Biochemist: What surface does this antibody Fv cover? The target is a carboxymuconolactone decarboxylase-like domain-containing protein from Actinomycetes.

Target sequence: MTQTTDLNSLLAQIKTDRGVVHPNLAISARFDPPLLEQFHTSYMHAVHRNETLDRKTKELIMLSADAAVYFTYGCKFHIGEALRHGATVEEISAALELVGLVGGFHVPMMAFPLLAEVLDTDEFAHIRQSWPEPPSTEG

Starting design: VH: EVQLVESGGGLVQPGGSLRLSCAASGFTFNDDYMHWVRQAPGKGLEWVGWIFPDNGRTDYADSVKGRFTISADTSKNTAYLQMNSLRAEDTAVYYCARHVFQAMYWGQGTLVTVSS VL: DIQMTQSPSSLSASVGDRVTITCRASQDIRDWLAWYQQKPGKAPKLLIYSADLLDSGVPSRFSGSGSGTDFTLTISSLQPEDFATYYCQQFKRTPLTFGQGTKVEIK

In silico complex, binder last:
Amino acid sequence: MTQTTDLNSLLAQIKTDRGVVHPNLAISARFDPPLLEQFHTSYMHAVHRNETLDRKTKELIMLSADAAVYFTYGCKFHIGEALRHGATVEEISAALELVGLVGGFHVPMMAFPLLAEVLDTDEFAHIRQSWPEPPSTEG
Amino acid sequence: EVQLVESGGGLVQPGGSLRLSCAASGFTFNDDYMHWVRQAPGKGLEWVGWIFPDNGRTDYADSVKGRFTISADTSKNTAYLQMNSLRAEDTAVYYCARHVFQAMYWGQGTLVTVSS
Amino acid sequence: DIQMTQSPSSLSASVGDRVTITCRASQDIRDWLAWYQQKPGKAPKLLIYSADLLDSGVPSRFSGSGSGTDFTLTISSLQPEDFATYYCQQFKRTPLTFGQGTKVEIK
Repeated sequence: MTQTTDLNSLLAQIKTDRGVVHPNLAISARFDPPLLEQFHTSYMHAVHRNETLDRKTKELIMLSADAAVYFTYGCKFHIGEALRHGATVEEISAALELVGLVGGFHVPMMAFPLLAEVLDTDEFAHIRQSWPEPPSTEG
Repeated sequence: EVQLVESGGGLVQPGGSLRLSCAASGFTFNDDYMHWVRQAPGKGLEWVGWIFPDNGRTDYADSVKGRFTISADTSKNTAYLQMNSLRAEDTAVYYCARHVFQAMYWGQGTLVTVSS
Repeated sequence: DIQMTQSPSSLSASVGDRVTITCRASQDIRDWLAWYQQKPGKAPKLLIYSADLLDSGVPSRFSGSGSGTDFTLTISSLQPEDFATYYCQQFKRTPLTFGQGTKVEIK
């Protein structure tokens, strides 16, 4: 069994299970494929099979954790997932406030623009249109 | 493995109706927007519309509004495109596509020909 | 509606050439852009999402760049399997419009 074949099969499975595979994940997997496999298995359990927390709550936690470490790709991804699973703008804002208390004020300063960016797509026009004025990133 | 299989294409007369199906497997169907995109013979790609299967929210291109309806049956992991009042310019290969983040993954397409 | 304008509409190139295709949006779409490859008789295939992120399984000779209104797809060394039509698509506003396509032909 070749390592290249095993890695390609693993990445294909991750893509099937999660939709996309970030290029940095694919590069990182070349160095430790067993770690990637263990992480993916844990991810699928925690996000999809463990029902102790509802999906909205999981997504609020994940977007907050990504904000705290300044992983903007993951923060935007999980903001979108939170909105798809019924999180309100107020709930996402509240989660980012809490991250700011623990992780510092610059965390929400970085993350609120990401929330505005996600809301400025027509995927979420129905949420944007219900606000007193549309979200804006005017600088 | 993610699969999207379109079906229901064929020959139909102008003014007629046709329903396309997109059977999905290998992902959580109601978590992702599903799109319809068409391509007239020898032409480029044209977005037709989308649905969020969880709550049925849709949007459409102006060229098909009022004539086409997108729906989904989450119990069957299937999206549908109901096409009414078909015109010759609706002749195209119709693709369904899964929306993940800001990308589309495509099915194989089904041909609709609108001709007398 | 956001118009997506690709340039050139077609080009001829030899194996090994560096190929550059541009896409211009009629308004700021940040990085909400994808690139697709389509071969005759086949469905489009995702190459790049979020303007510069390579989809898994796509060869590293493909790269994307740009933000705002001006975007570029680059093939660093064209291979025989890369002769196809390439499309950009914006994801900011419905209708989620495509560029008109760029056909890359063998010289």

Structural biologist: A largely helical surface with two loops. The target's Val20, Pro23, Tyr73 and Phe77 offer nonpolar packing, Lys15, Arg55, Lys76 and Arg84 are basic, and Glu117, Asp120, Asp122 and Glu123 form an acidic stretch. Antibody numbering is sequential along each chain. All structures and binding outcomes here are computed predictions, with nothing measured. Each variant is compared with the template, the best design so far.

Biochemist: What does heavy R98H + heavy F101H do in CDR-H3?

Structural biologist: Predicted affinity is about unchanged. Arg98 only grazes the target, and His98 makes no lasting contact. Phe101 lies against the target's Tyr73 and Phe77, while His101 keeps Phe77 and trades Tyr73 for Val20. A flat, more polar ring seems tolerable here.

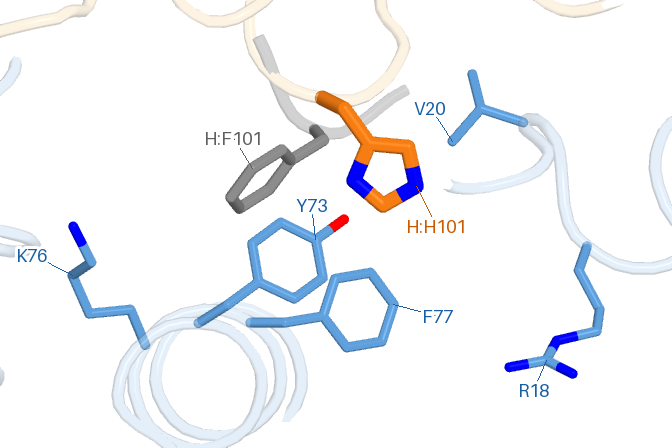
Heavy F101H near target Arg18, Val20, Tyr73, Lys76 and Phe77, with the old side chain gray, the new one orange and target residues blue. In every panel, a dashed line is a polar contact in that particular model; the text goes by what most predictions agree on, which may be fewer bonds.

Biochemist: And light D31Y, in CDR-L1?

Structural biologist: It is predicted to be harmless, with no gain. Asp31 forms a salt bridge with the target's Lys76 but sits near the like-charged Glu117. Tyrosine hydrogen-bonds to both and rests against Glu117. Losing an attraction and a repulsion together may even out.

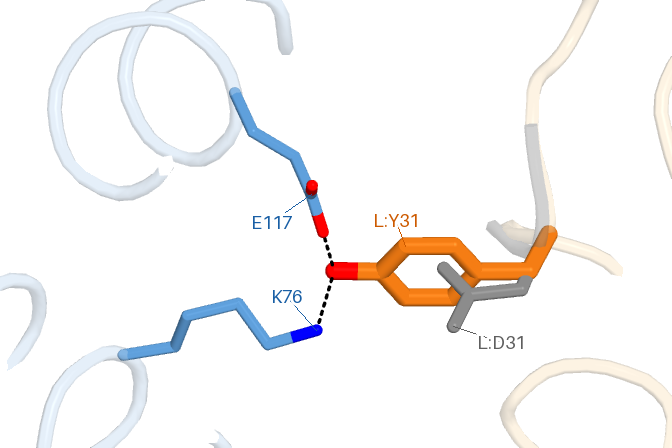
Light D31Y with target Lys76 and Glu117.

Biochemist: What about light W32F + light Y49F?

Structural biologist: Predicted affinity holds steady. In CDR-L1, Phe32 covers the target's Glu117 and Thr121 as tryptophan does. In the framework, Phe49 keeps Tyr73 and adds Val20. Both sites stay aromatic, though the pairing could hide opposing effects.

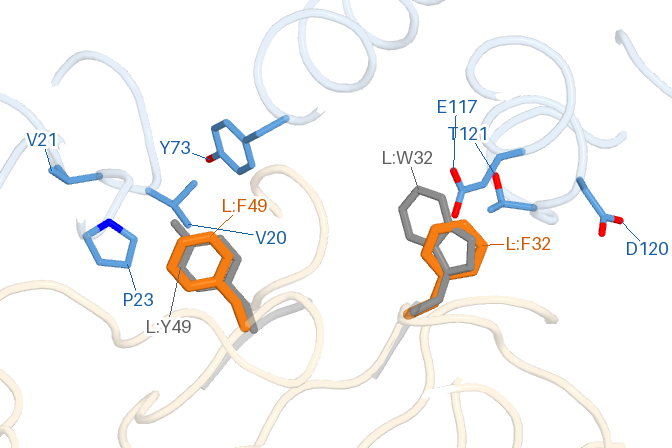
Light Y49F and W32F with target Val20, Val21, Pro23, Tyr73, Glu117, Asp120 and Thr121.

Biochemist: How does heavy R57Y + light T94L fare?

Structural biologist: It is predicted to destabilize the complex. Arg57 in CDR-H2 hydrogen-bonds to the target's His126, a contact tyrosine loses. In CDR-L3, Leu94 keeps the backbone bond to the target's Asp122 but lacks the hydroxyl for threonine's second bond. Either polar loss could be responsible.

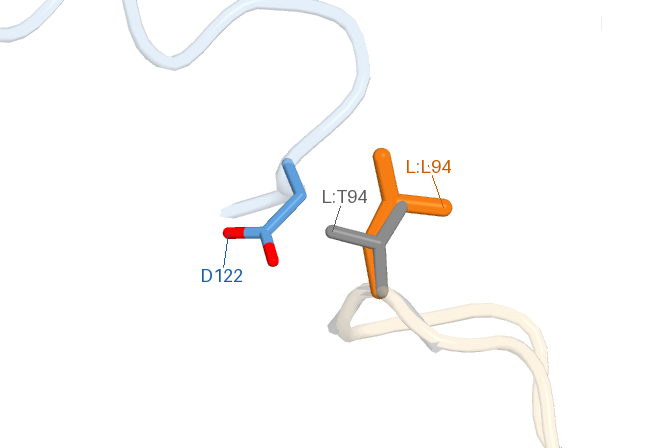
Light T94L with target Asp122.

Biochemist: And light L53N + light K92R?

Structural biologist: Predicted affinity falls. Leu53 in CDR-L2 nestles against the target's His22, Pro23 and Tyr73, whereas asparagine reaches only Pro23. Arg92 in CDR-L3 preserves lysine's salt bridge to Asp120 and backbone bond to Asp122. I suspect the lost packing, although light Asp31 also loses its bridge to Lys76.

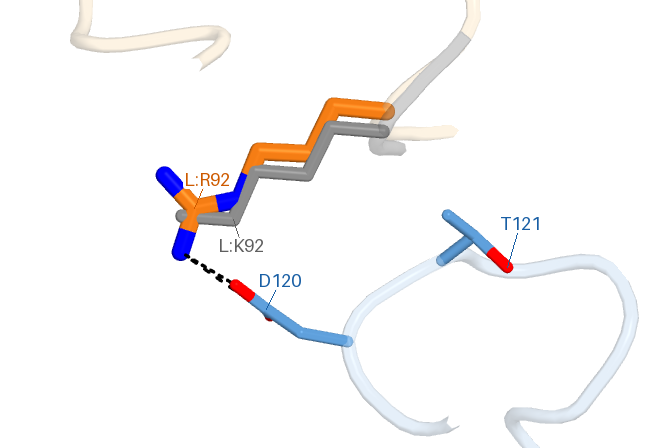
Light K92R with target Asp120 and Thr121.

Biochemist: What happens with heavy F27R, in CDR-H1?

Structural biologist: It is predicted to bind more tightly and becomes the template. Phenylalanine merely brushes the target's Thr16. Arginine makes a backbone hydrogen bond there, bonds to the Arg18 backbone and forms a salt bridge with Glu81. These polar links plausibly outweigh its closeness to the target's positive Arg55.

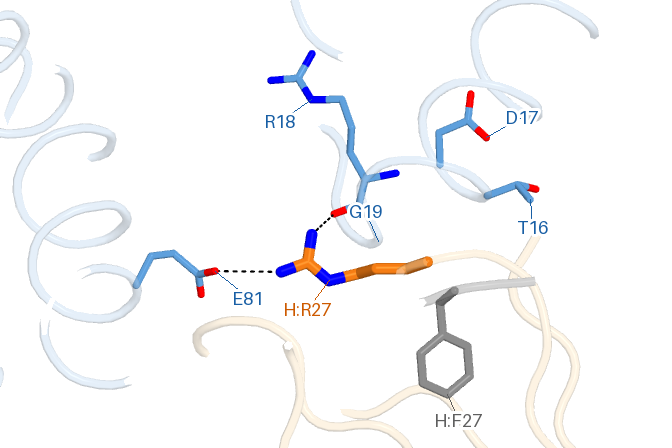
Heavy F27R with target Thr16, Asp17, Arg18, Gly19 and Glu81.

Biochemist: And light R30S, in CDR-L1?

Structural biologist: Predicted affinity stays level, so the template stands. Arginine leans on the target's Glu117, and serine hydrogen-bonds to it instead. A long, positive side chain appears dispensable here.

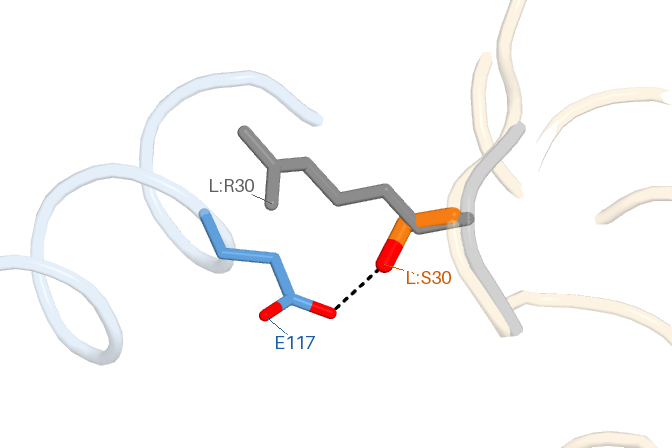
Light R30S with target Glu117.

Biochemist: What does light Y49F do alone?

Structural biologist: It is predicted to stabilize the complex, and it is carried forward. In this template, Tyr49 touches the target's Val20 and Tyr73 and hydrogen-bonds to the Val21 backbone. Phenylalanine keeps the packing and gives up the bond, so the contacts don't explain the gain. Perhaps this nonpolar patch favors a ring without a hydroxyl.

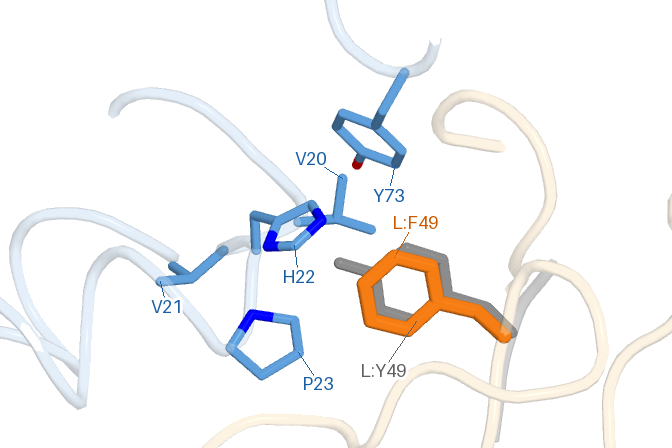
Light Y49F with target Val20, Val21, His22, Pro23 and Tyr73.

Biochemist: How about heavy R27F + light W32Y?

Structural biologist: Predicted affinity decreases. Restoring Phe27 removes arginine's links to the target's Thr16, Arg18 and Glu81. Tyr32 retains tryptophan's hydrogen bond to Glu117 and contact with Thr121 but misses Val118. Undoing an earlier gain probably contributes, and the smaller ring may too.

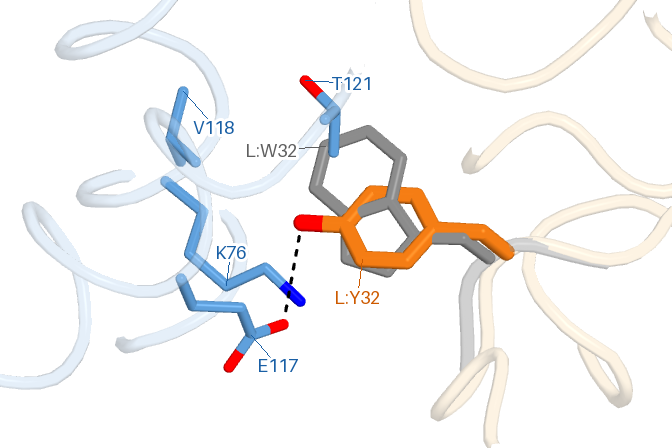
Light W32Y with target Lys76, Glu117, Val118 and Thr121.

Biochemist: And light F49Y + light R93L?

Structural biologist: That variant is predicted to bind far more weakly. Tyr49 touches the same target residues as phenylalanine, Val20 and Tyr73. Arg93 in CDR-L3 forms salt bridges with Asp120 and Asp122 and bonds to the Asp120 backbone, while leucine only rests against Asp122. Removing a positive charge from this acidic loop is likely costly, on top of reversing the favorable change at 49.

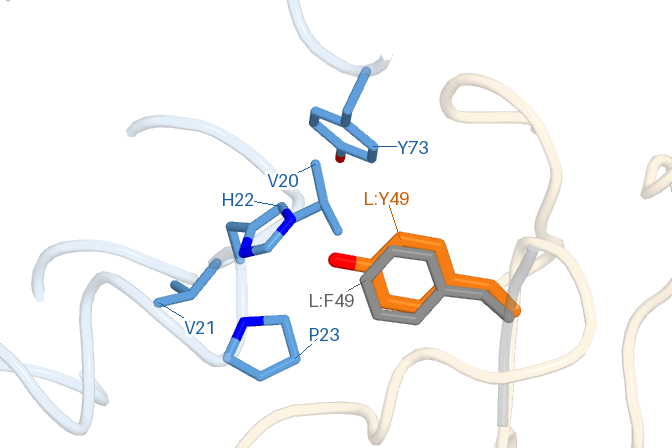
Light F49Y with target Val20, Val21, His22, Pro23 and Tyr73.

Biochemist: What comes of heavy V100H + light D55E?

Structural biologist: The pair is predicted to be neutral. His100 in CDR-H3 keeps valine's contacts with the target's Gly19 and Val20, reaches Phe77, and bonds to the Arg18 and Val20 backbones. Glu55 in CDR-L2 preserves aspartate's salt bridge to Lys15. The extra bonds may only repay the cost of taking a polar ring out of water.

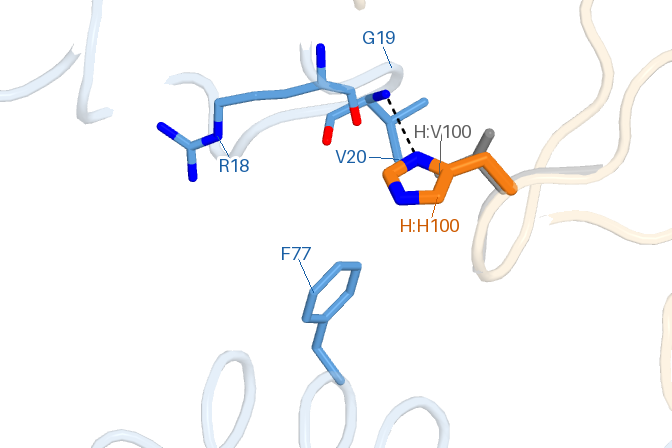
Heavy V100H with target Arg18, Gly19, Val20 and Phe77.

Biochemist: And light F49Q?

Structural biologist: It is predicted to be harmful. Glutamine hydrogen-bonds to the target's Tyr73 but gives up the ring's packing against Tyr73 and Val20. Nonpolar contact seems worth more here than a hydrogen bond.

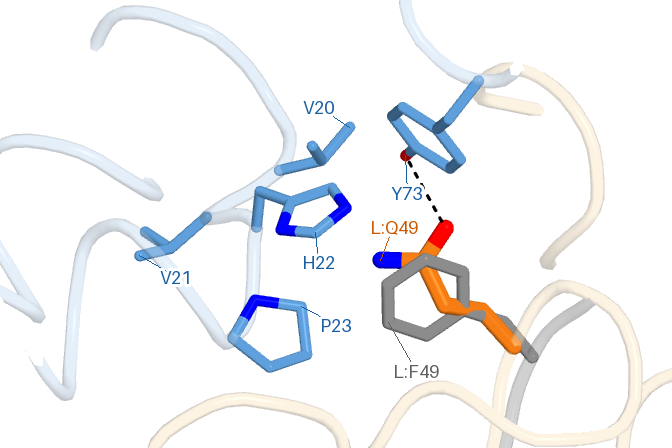
Light F49Q with target Val20, Val21, His22, Pro23 and Tyr73.

Biochemist: What about light L53F?

Structural biologist: Predicted affinity falls. Both side chains touch the target's His22, Pro23 and Tyr73, so the contacts offer no explanation. The larger, rigid ring may fit less comfortably than branched leucine.

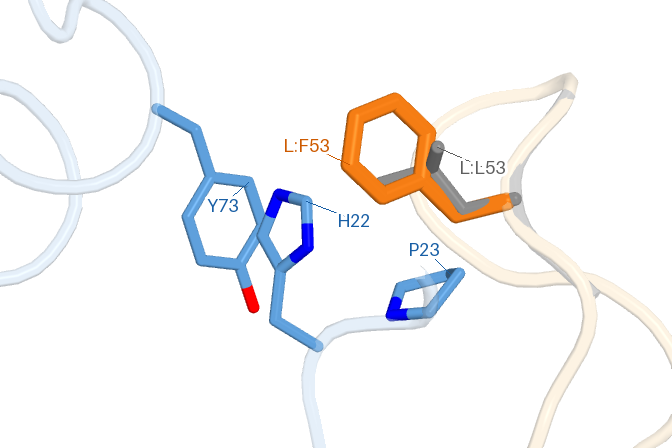
Light L53F with target His22, Pro23 and Tyr73.

Biochemist: How does heavy R27L + heavy F101L compare?

Structural biologist: It is predicted to destabilize the complex greatly. Leu27 loses arginine's polar links and just skims the target's Met44. Phe101 spans Tyr73, Lys76 and Phe77 in this template, but leucine holds only Phe77. Light Trp32 also loses its bond to Glu117. Both changes thin the interface, and their shares can't be separated.

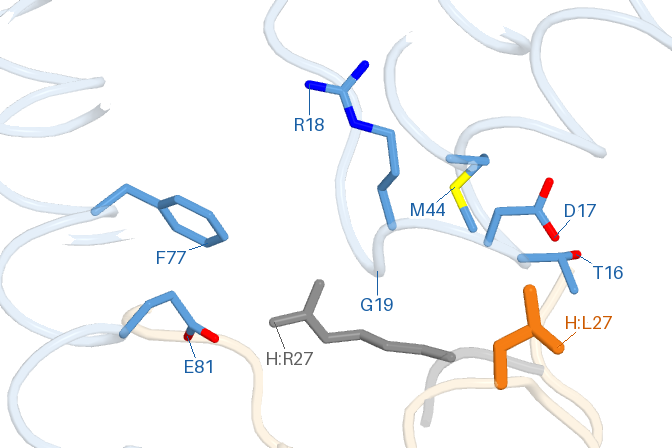
Heavy R27L with target Thr16, Asp17, Arg18, Gly19, Met44, Phe77 and Glu81.

Biochemist: And heavy F101G?

Structural biologist: Predicted affinity decreases. Without a side chain, glycine leaves the target's Tyr73 and Lys76 and hardly meets Phe77 or Arg84. The bond from light Trp32 to Glu117 disappears again. This single change suggests that the ring's packing matters, though glycine may also loosen the loop.

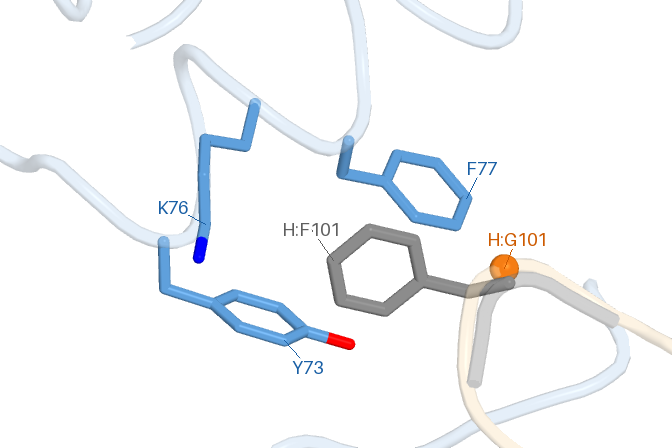
Heavy F101G with target Tyr73, Lys76 and Phe77.

Biochemist: What does heavy Y33I + light R30N do?

Structural biologist: Predicted affinity rises, making this the template. Ile33 in CDR-H1 still touches the target's Glu123 but loses tyrosine's bond to that backbone and its contact with Arg84. Asn30 stays against Glu117 without the salt bridge arginine makes in the previous template. Meanwhile, heavy Asp54 and the heavy Asp32 backbone engage Arg84, and heavy Phe52 reaches Glu123. The smaller isoleucine may let these neighbors settle in, but neither change is isolated. Heavy Arg27 also loses its links to Thr16 and Glu81.

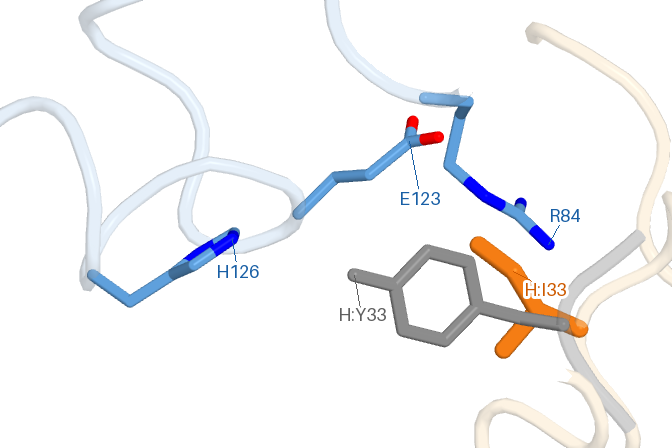
Heavy Y33I with target Arg84, Glu123 and His126.

Biochemist: Which design comes out best overall?

Structural biologist: That one, carrying heavy F27R + heavy Y33I + light R30N + light Y49F. It is predicted to bind far more tightly than the start, and its modelled interface is confident.

Final design: VH: EVQLVESGGGLVQPGGSLRLSCAASGRTFNDDIMHWVRQAPGKGLEWVGWIFPDNGRTDYADSVKGRFTISADTSKNTAYLQMNSLRAEDTAVYYCARHVFQAMYWGQGTLVTVSS VL: DIQMTQSPSSLSASVGDRVTITCRASQDINDWLAWYQQKPGKAPKLLIFSADLLDSGVPSRFSGSGSGTDFTLTISSLQPEDFATYYCQQFKRTPLTFGQGTKVEIK

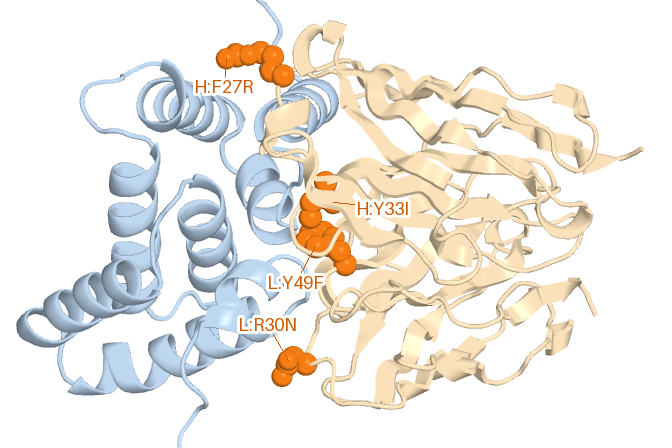
The whole final complex, with the target pale blue, the binder pale orange and side chains that differ from the start as orange spheres.

Biochemist: So what does this target want from a binder?

Structural biologist: The predictions favor well-fitted nonpolar side chains on the patch formed by its Val20, Pro23, Tyr73 and Phe77: phenylalanine at light 49, leucine at light 53 and a ring at heavy 101. Light Trp32 covers its Glu117 to Thr121 stretch.

Around that core, they favor complementary polar groups. Light Lys92, Arg93 and Thr94 hold the target's Asp120 and Asp122, with heavy Arg57 near His126. Heavy Asp31, heavy Asp54 and light Asp55 meet its Arg55, Arg84 and Lys15. Arginine is favored at heavy 27, although its contacts don't persist in the final model, and isoleucine at heavy 33 is favored together with asparagine at light 30.

The changes to avoid are glutamine at light 49, a bulky ring at light 53 and glycine at heavy 101. On the evidence of paired changes only, the predictions also disfavor asparagine at light 53 and stripping charge or hydrogen-bonding groups from light 93, light 94 or heavy 57.